# Designing an antibody Fv against a bacterial Ig-like domain

The target is an Ig-like domain-containing protein from Gammaproteobacteria.

Target (residues written without a prefix): MNNHATRYGLWVLALSALSQPAQASTWQICRMDVRITEVVKRPYPQLQAQILKITPASATVECPEVGTTLTFTPETTDYQAPLPRRQWPGKGQSVRVDYRYLDGICKGDGNDYACRIKHYPLVDR

Starting Fv (heavy chain H: and light chain L:, each numbered sequentially): VH: EVKLEESGGGLVQPGGSMKLSCVASGFTLGDYNANWVRQSPEKGLDWVAEIDDDDDDVVTHYAESVKGRFTISRDDSKNSVYLQMNNLRPEDTGIYYCTPLQPGLDYWGQGTLVTVSA VL: DVVMTQTPLSLPVSLGDQASISCRSSQSALDSDGDNYLHWFLQKPGQSPKLLIYKASNRLSGVPERFSGSGSGTDFTLKISRVEAEDLGVYFCSQSHGNSHTFGGGTKLEIK

Predicted structure:
């Protein structure tokens, strides 16, 4: 019985690795070249931009379509904070956004749909 | 480091006036919207007023309970935001916090106590 | 006029328990930009509120991974997978969709 617990411990670690949200724990990254078209004020200051070019980080990453409009709050390159407003790109400027997202399962009390954590760091070209 | 410091609170009689100040250090307050939020045991957290970030057309918003009595303003050269409170009522009693309320930012002051009592 | 309803008002737990707090908004917090403008704060005694989760599910940098937010539209949930002593206090949701901000009434997370 106790020897099975040790062997189950190894299997539990393997099952834990399989049961970790590996499909949800890996950042999906879309490198996007965008042109800023507008600054919107509500609900918070954000940028609107037209997507000019998209390079997925791998063939399985799903990305927005070129030509669509993106609304986002620009973030520091490490995506830890919103970019201060005075550092925002201006209307008409083209910039690179490393759109990154993690998908998970929102199975809390109210929802059974996929939920997504999203970040929009501006990066050097 | 990043700091917001509210001041100007105190005891005031109903019908009185008071002006609160909030000074930011360690960051530029003009990069963000600024808000006053108050807290009391009876009402909990209660948003009061918002002023837009530092750009050409400054816009303000007020909770219905304070509209016409309170005025939010900012002076970005002093890295400060203010709340002028007129015709104060006992229900305006609370701790008043200054904060951007910006998603992704956690900047709050320690608050200043306003007591409206006869 | 947005009304935010939190349940429960008080949530007694033992350390190590999972905790779940509900927030319901009378109007949708989902914006046309695809984000829900619903946020979660923790206030410990004698302190200012601290942001934990913004836009329904985004953890602020430095917030432990045991905190997670979920939901969309009008129904939102904050979960704490394993409650620690430092997690005790009052949790508030807030909605910032539109020209105003509205806070929920709070949920006190306390020891049984």
């Amino acid at each position: 019985m106790n020897n099975h617990a040790t062997r189950y411990g190894l299997w539990v670690l393997a099952l834990s690795a399989l049961s970790q949200p590996a499909q949800a724990s890996t950042w999906q990254i879309c490198r996007m070249d965008v042109r800023i078209t507008e600054v919107v004020k509500r609900p918070y200051p954000q940028l609107q931009a037209q997507i000019l070019k998209i390079t997925p980080a791998s063939a399985t990453v799903e990305c927005p379509e070129v030509g669509t409009t993106l609304t986002f709050t620009p973030e520091t390159t490490d995506y830890q904070a919103p970019l201060p407003r005075r550092q925002w790109p201006g209307k008409g400027q083209s910039v690179r956004v490393d759109y990154r997202y993690l998908d998970g399962i929102c199975k809390g009390d109210g929802n059974d749909y996929a939920c997504r954590i999203k970040h929009y760091p501006l990066v050097d070209r | 480091e990043v700091k917001l410091e509210e001041s100007g609170g105190g005891l005031v009689q109903p019908g009185g006036s008071m002006k609160l100040s909030c000074v930011a250090s360690g960051f530029t307050l003009g990069d963000y919207n600024a808000n006053w939020v108050r807290q009391s045991p009876e009402k909990g957290l209660d948003w009061v007023a918002e002023i837009d970030d530092d750009d050409d057309d400054v816009v303000t918003h007020y909770a219905e309970s304070v509209k016409g009595r309170f005025t939010i303003s900012r002076d970005d050269s002093k890295n400060s935001v203010y709340l002028q409170m007129n015709n104060l009522r006992p229900e305006d009693t609370g701790i008043y916090y200054c904060t951007p309320l910006q998603p992704g930012l956690d900047y709050w002051g320690q608050g200043t106590l306003v007591t409206v009592s006869a | 006029d947005v009304v935010m309803t939190q349940t429960p008002l008080s949530l007694p737990v033992s350390l190590g328990d999972q905790a779940s707090i509900s927030c319901r908004s009378s109007q949708s917090a989902l914006d046309s930009d695809g984000d829900n403008y619903l946020h979660w704060f923790l206030q410990k005694p004698g302190q200012s509120p601290k942001l934990l989760i913004y836009k329904a599910s985004n953890r602020l940098s430095g917030v432990p991974e045991r905190f997670s937010g979920s939901g969309s539209g009008t129904d939102f949930t904050l979960k704490i997978s394993r409650v620690e002593a430092e997690d005790l206090g009052v949790y508030f949701c807030s909605q910032s969709h539109g020209n105003s901000h509205t806070f929920g009434g709070g949920t006190k997370l306390e020891i049984k």

All structures and outcomes here are computed predictions, not laboratory measurements.

## Candidate 1

The substitutions are L:Asp35 to Asn and L:Gly98 to Lys. The aspartate forms a salt bridge with the target's Lys118, and the glycine backbone hydrogen-bonds to Arg42. The pair is predicted to weaken binding greatly, so the start remains the running best. Losing negative charge near Lys118 may matter, but no reliable pose emerges to check this.

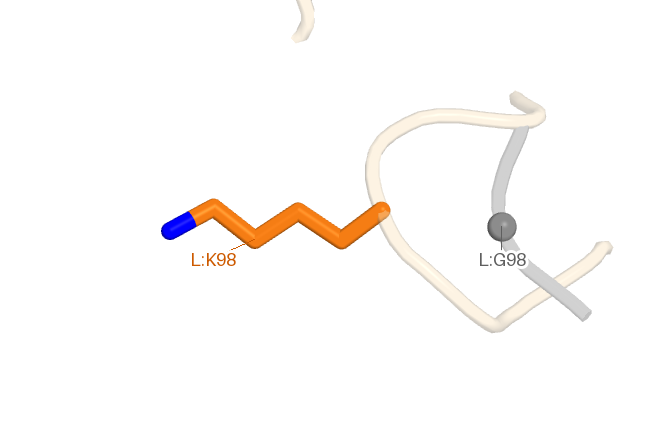
L:Gly98 to Lys, old side chain gray and new orange, with no target residue (blue in close-ups) near enough to draw. Each close-up shows one of several predicted models, with close polar atoms joined by dashes; the text follows the consensus of the predictions, so the two can differ.

## Candidate 2

L:Ser61 to Thr and L:Ser96 to Asn replace serines that touch and hydrogen-bond to Gln80 and Tyr44, respectively. Predicted binding weakens, and both are dropped. Threonine keeps its hydrogen bond, but asparagine only grazes Pro43 and Tyr44, suggesting a poor fit there.

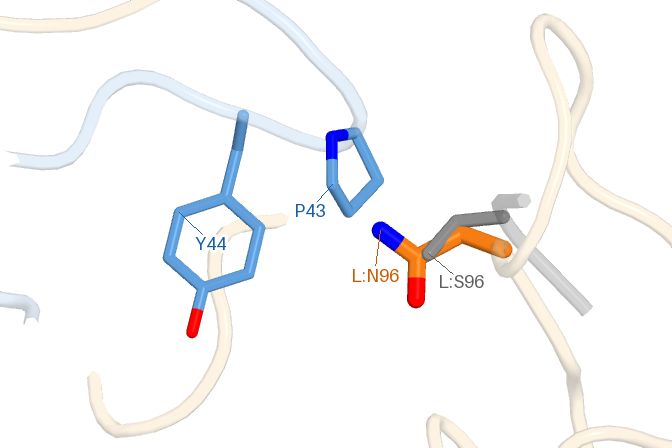
L:Ser96 to Asn beside target Pro43 and Tyr44.

## Candidate 3

L:Asp35 to Glu lengthens the salt-bridge partner of Lys118, while L:Ser57 to Phe replaces a residue that scarcely reaches Arg116 and Ile117. This is predicted to strengthen binding and becomes the running best. Phenylalanine rests against Cys106 and Cys115, whereas glutamate keeps the charge without the bridge. The new hydrophobic contact is the likelier benefit, though neither substitution is tested alone.

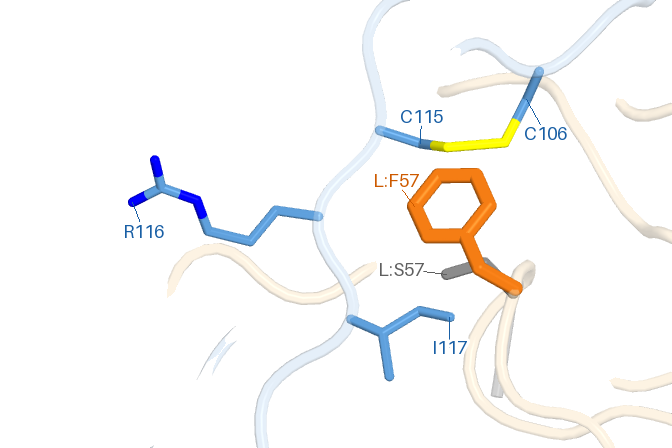
L:Ser57 to Phe with target Cys106, Cys115, Arg116 and Ile117.

## Candidate 4

H:Tyr32 to Ile removes a ring lying against Pro84, and H:Asp55 to Trp alters a residue currently without a stable contact. Binding is predicted to weaken, so neither stays. Tryptophan reaches Arg85 and Arg86, but H:Ile32 and neighbouring H:Asp31 both lose Pro84, which may outweigh that gain.

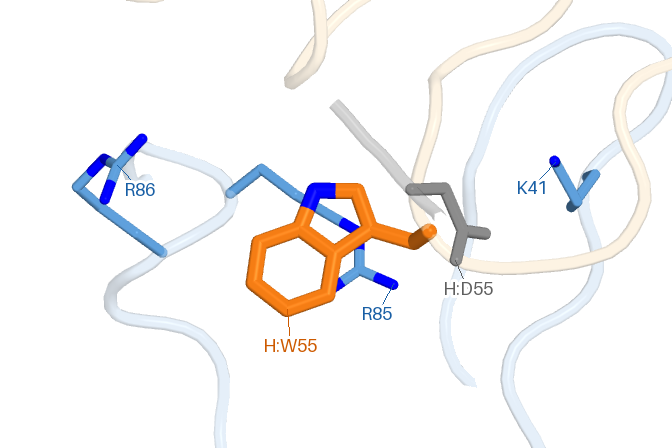
H:Asp55 to Trp near target Lys41, Arg85 and Arg86.

## Candidate 5

Next come H:Pro103 to Trp, at a contact with Tyr44, and L:Ser61 to Gln, at a hydrogen bond to Gln80. The prediction is much weaker binding, and the running best stands. Tryptophan touches Tyr44 and Thr73, while glutamine meets Gln80 without hydrogen bonding. Added bulk perhaps cannot replace proline's hold on the loop's shape.

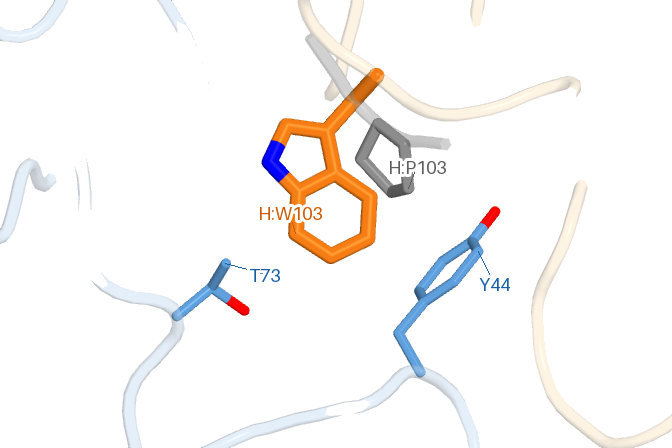
H:Pro103 to Trp with target Tyr44 and Thr73.

## Candidate 6

L:Asp33 to Glu extends a residue that hydrogen-bonds to Gln46 and touches Thr71. L:Tyr54 to Arg changes a framework residue just brushing His119. Together they are predicted to weaken binding sharply and are discarded. Arginine gains a salt bridge to Glu75, but L:Glu33 keeps only Thr71, and L:Ser61 loses its bond to Gln80. The lost hydrogen bonds may cost more than the bridge returns.

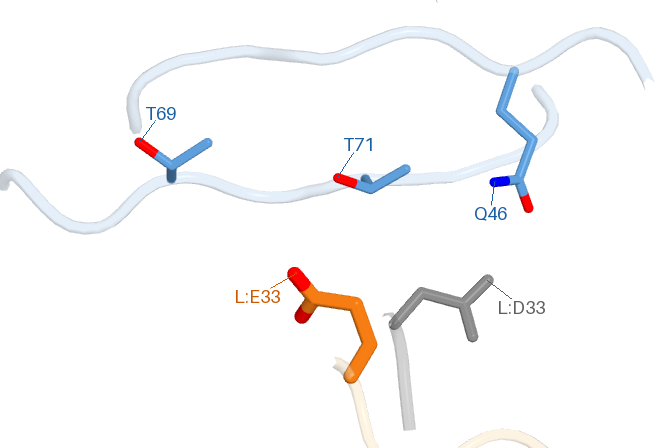
L:Asp33 to Glu near target Gln46, Thr69 and Thr71.

## Candidate 7

H:Asn33 to Asp and H:Leu105 to Phe alter residues that sit against Pro45 and Pro82, respectively. Predicted binding weakens greatly, leaving the running best in place. Both proline contacts survive, and aspartate adds a salt bridge to Arg42. L:Asp33 loses its bond to Gln46, but the contacts hardly explain so large a drop.

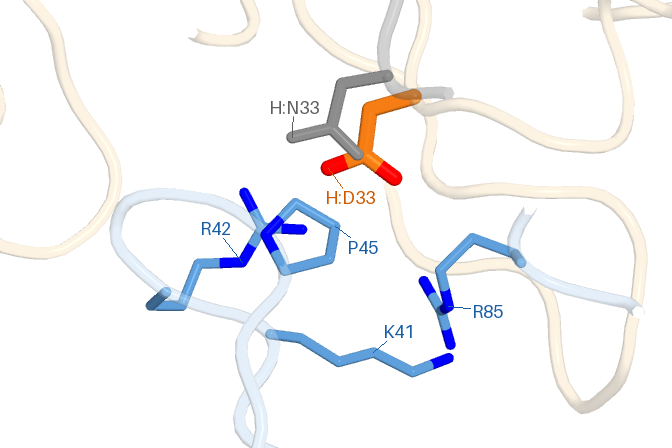
H:Asn33 to Asp among target Lys41, Arg42, Pro45 and Arg85.

## Candidate 8

H:Pro103 to Gly removes the ring touching Tyr44, and L:Asn99 to Tyr replaces a hydrogen-bond partner of Arg42. The combination is predicted to weaken binding and is set aside. Glycine makes little contact, while tyrosine lies against Arg42 without the bond. A more flexible loop and the lost polar contact could each contribute.

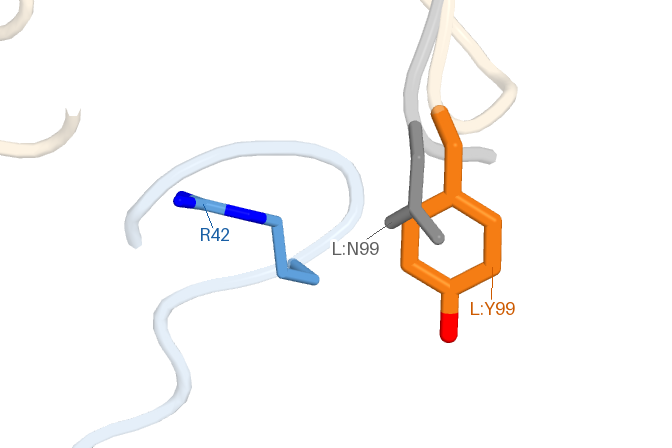
L:Asn99 to Tyr beside target Arg42, with the old binder overlaid on the new pose.

## Candidate 9

L:Tyr37 to Gly removes a ring contacting Pro43 and Tyr44, and L:Ser96 to Gly removes a side chain that touches and hydrogen-bonds to Tyr44. Binding is predicted to strengthen, making this the running best. Both glycines barely reach the target, while contacts elsewhere are gained and lost. They offer no clear explanation, though extra room around Tyr44 might help.

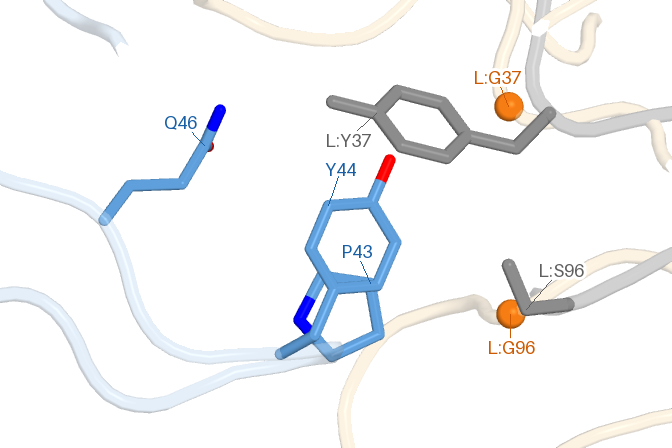
L:Tyr37 to Gly and L:Ser96 to Gly near target Pro43, Tyr44 and Gln46.

## Candidate 10

L:Asp31 to Leu replaces a residue now hydrogen-bonded to Tyr44, and L:Gly37 to Tyr restores the ring where glycine only skims Tyr44. The pair is predicted to strengthen binding, and both carry forward. Leucine covers Pro43 and Tyr44, while L:Tyr37 touches Tyr44 and hydrogen-bonds to Gln46. Nonpolar packing plausibly suits those two target rings. The result also hints that candidate 9's gain came from L:Gly96.

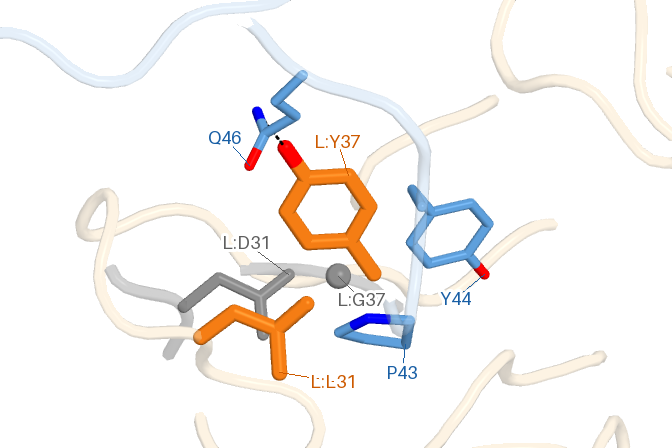
L:Asp31 to Leu and L:Gly37 to Tyr with target Pro43, Tyr44 and Gln46.

## Candidate 11

H:Thr28 to Glu and H:Leu101 to Thr change residues in faint contact with Arg86 and Tyr44, respectively. Much weaker binding is predicted, so neither is kept. Glutamate forms no salt bridge with Arg86. Threonine settles against Tyr44, but H:Tyr32 loses Pro84 and H:Leu105 loses Pro82, suggesting that the heavy-chain loops sit less snugly.

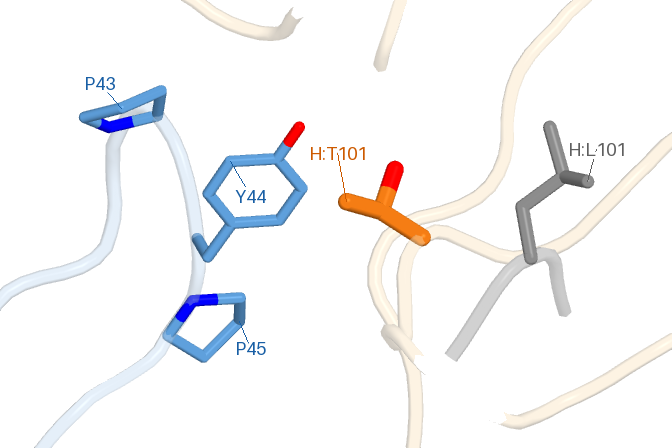
H:Leu101 to Thr beside target Pro43, Tyr44 and Pro45.

## Candidate 12

H:Asp57 to Glu, at a position without stable target contact, accompanies L:Gly98 to Lys, at the fringe of Arg42 and Pro43. Predicted binding is essentially unchanged, and the running best stays. Glutamate remains unengaged, and lysine hydrogen-bonds to Arg42 through its backbone. Since lysine is tolerated here, L:Asp35 to Asn looks the likelier problem in candidate 1.

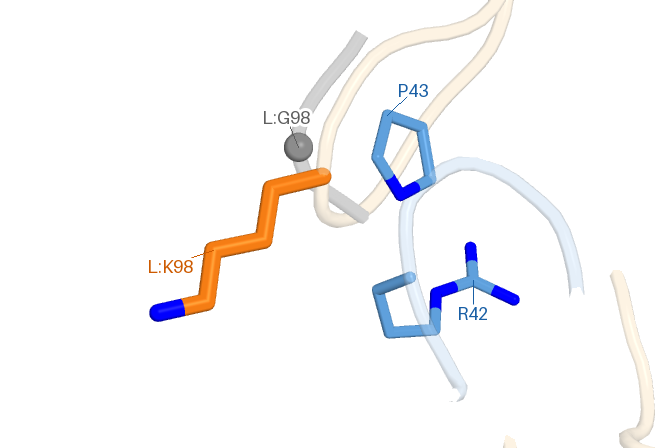
L:Gly98 to Lys near target Arg42 and Pro43.

## Candidate 13

H:Tyr32 to Leu replaces the ring on Pro84, and H:Gly104 to Glu adds a side chain where glycine grazes Gln80 and Pro82. These are predicted to weaken binding and are dropped. Glutamate hydrogen-bonds to Thr73, but the pose shifts and H:Asp31 loses hydrogen bonds to Arg85 and Arg86. Leucine, like isoleucine earlier, misses Pro84, which may prefer an aromatic partner.

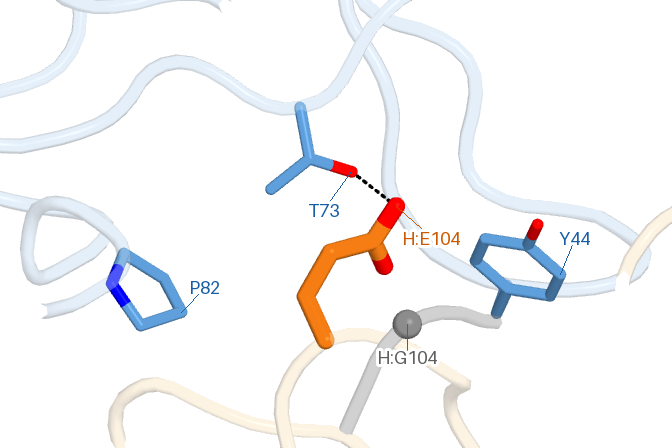
H:Gly104 to Glu with target Tyr44, Thr73 and Pro82, the old binder superposed on the new pose.

## Candidate 14

H:Gln102 to Leu alters a contact with Pro82, alongside L:Gly98 to Lys again at the edge of Arg42 and Pro43. Binding is predicted to stay about level, so neither is adopted. Lysine repeats its backbone bond to Arg42, while leucine leaves Pro82 and only brushes Tyr44 and Pro45. The glutamine contact may be dispensable, or the effects may cancel.

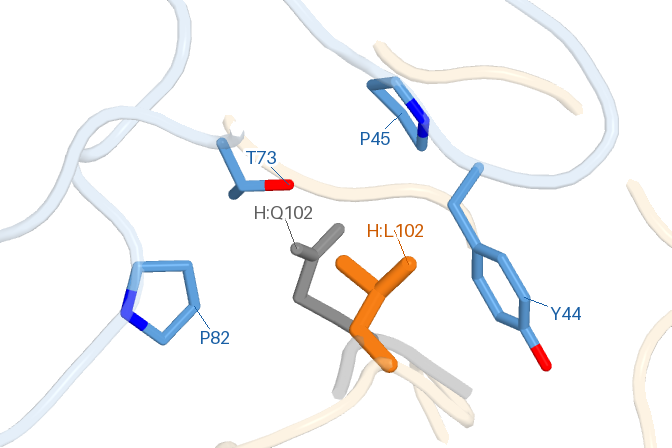
H:Gln102 to Leu among target Tyr44, Pro45, Thr73 and Pro82.

## Candidate 15

H:Thr28 to Lys changes a marginal contact with Arg86, and L:Gly96 to Met replaces a glycine whose backbone now hydrogen-bonds to Tyr44. Predicted binding weakens, and the running best holds. Lysine stays peripheral. Methionine presses on Pro43 and Tyr44, but the backbone bond disappears and L:Leu31 loses Tyr44, consistent with crowding.

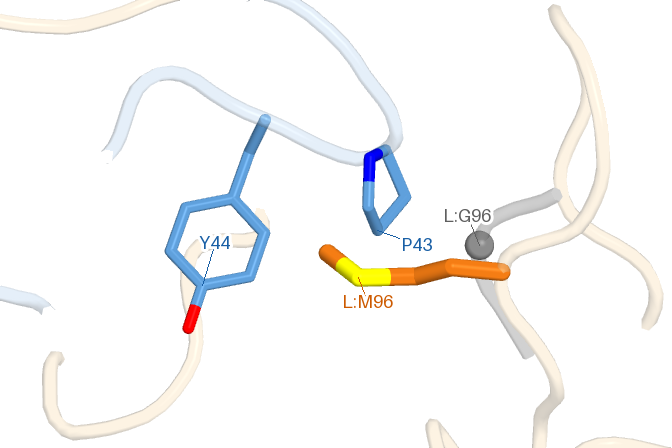
L:Gly96 to Met beside target Pro43 and Tyr44.

## Candidate 16

H:Gln102 to Phe and L:His101 to Thr replace residues touching Pro82 and Tyr44, respectively. They are predicted to weaken binding greatly and are not retained. Phenylalanine reaches Tyr44, Pro45, Thr73, Pro82 and Trp88, yet threonine makes no stable contact, and H:Asp31 and H:Tyr32 lose Pro84. The broad new packing apparently cannot offset those losses.

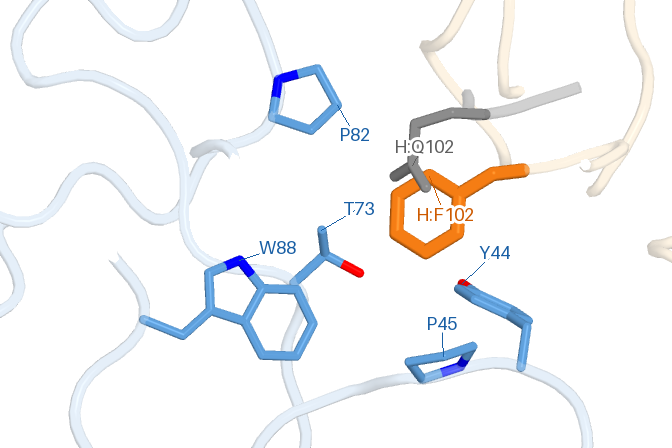
H:Gln102 to Phe with target Tyr44, Pro45, Thr73, Pro82 and Trp88.

## The overall best design

Candidate 10 is the overall best, with much stronger predicted binding than the start and a confidently modelled interface. It carries L:Asp31 to Leu, L:Asp35 to Glu, L:Ser57 to Phe and L:Ser96 to Gly.

Final Fv: VH: EVKLEESGGGLVQPGGSMKLSCVASGFTLGDYNANWVRQSPEKGLDWVAEIDDDDDDVVTHYAESVKGRFTISRDDSKNSVYLQMNNLRPEDTGIYYCTPLQPGLDYWGQGTLVTVSA VL: DVVMTQTPLSLPVSLGDQASISCRSSQSALLSDGENYLHWFLQKPGQSPKLLIYKAFNRLSGVPERFSGSGSGTDFTLKISRVEAEDLGVYFCSQGHGNSHTFGGGTKLEIK

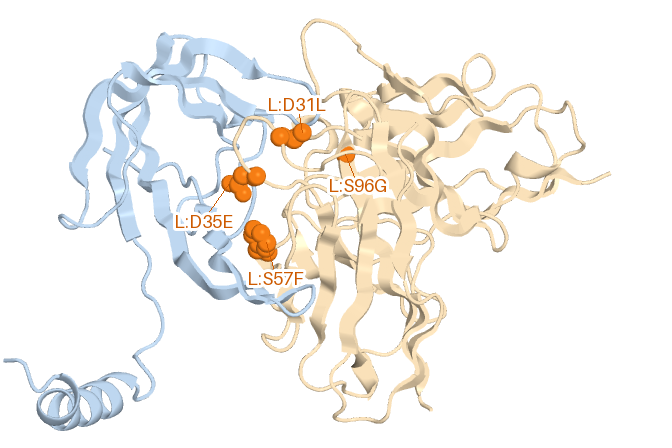
The final complex, target pale blue and binder pale orange, with side chains that differ from the start as orange spheres.

## What this target wants

The predictions favor enclosing the target's Tyr44 without crowding it. L:Leu31, L:Tyr37, L:His101 and H:Pro103 supply nonpolar or ring surfaces, while L:His39 and the backbone of L:Gly96 supply hydrogen bonds.

Around that centre, they favor aromatic rings at L:57 for Cys106 and Cys115 and at H:32 for Pro84, leucine at H:105 for Pro82, and a short acid at L:33 for Gln46. Acidic H:Asp31, H:Glu50, H:Asp52, H:Asp53 and H:Asp55 complement the basic Lys41, Arg42, Arg85 and Arg86, and L:35 stays acidic beside Lys118.

Because the substitutions come in pairs, individual preferences remain inferences. Still, the predictions argue against neutralizing L:35, enlarging L:96, replacing H:Pro103 or removing the ring at H:32. Above all, they disfavor new bulk or salt bridges that come at the expense of the Pro84 packing or the Gln46 hydrogen bond from L:Asp33.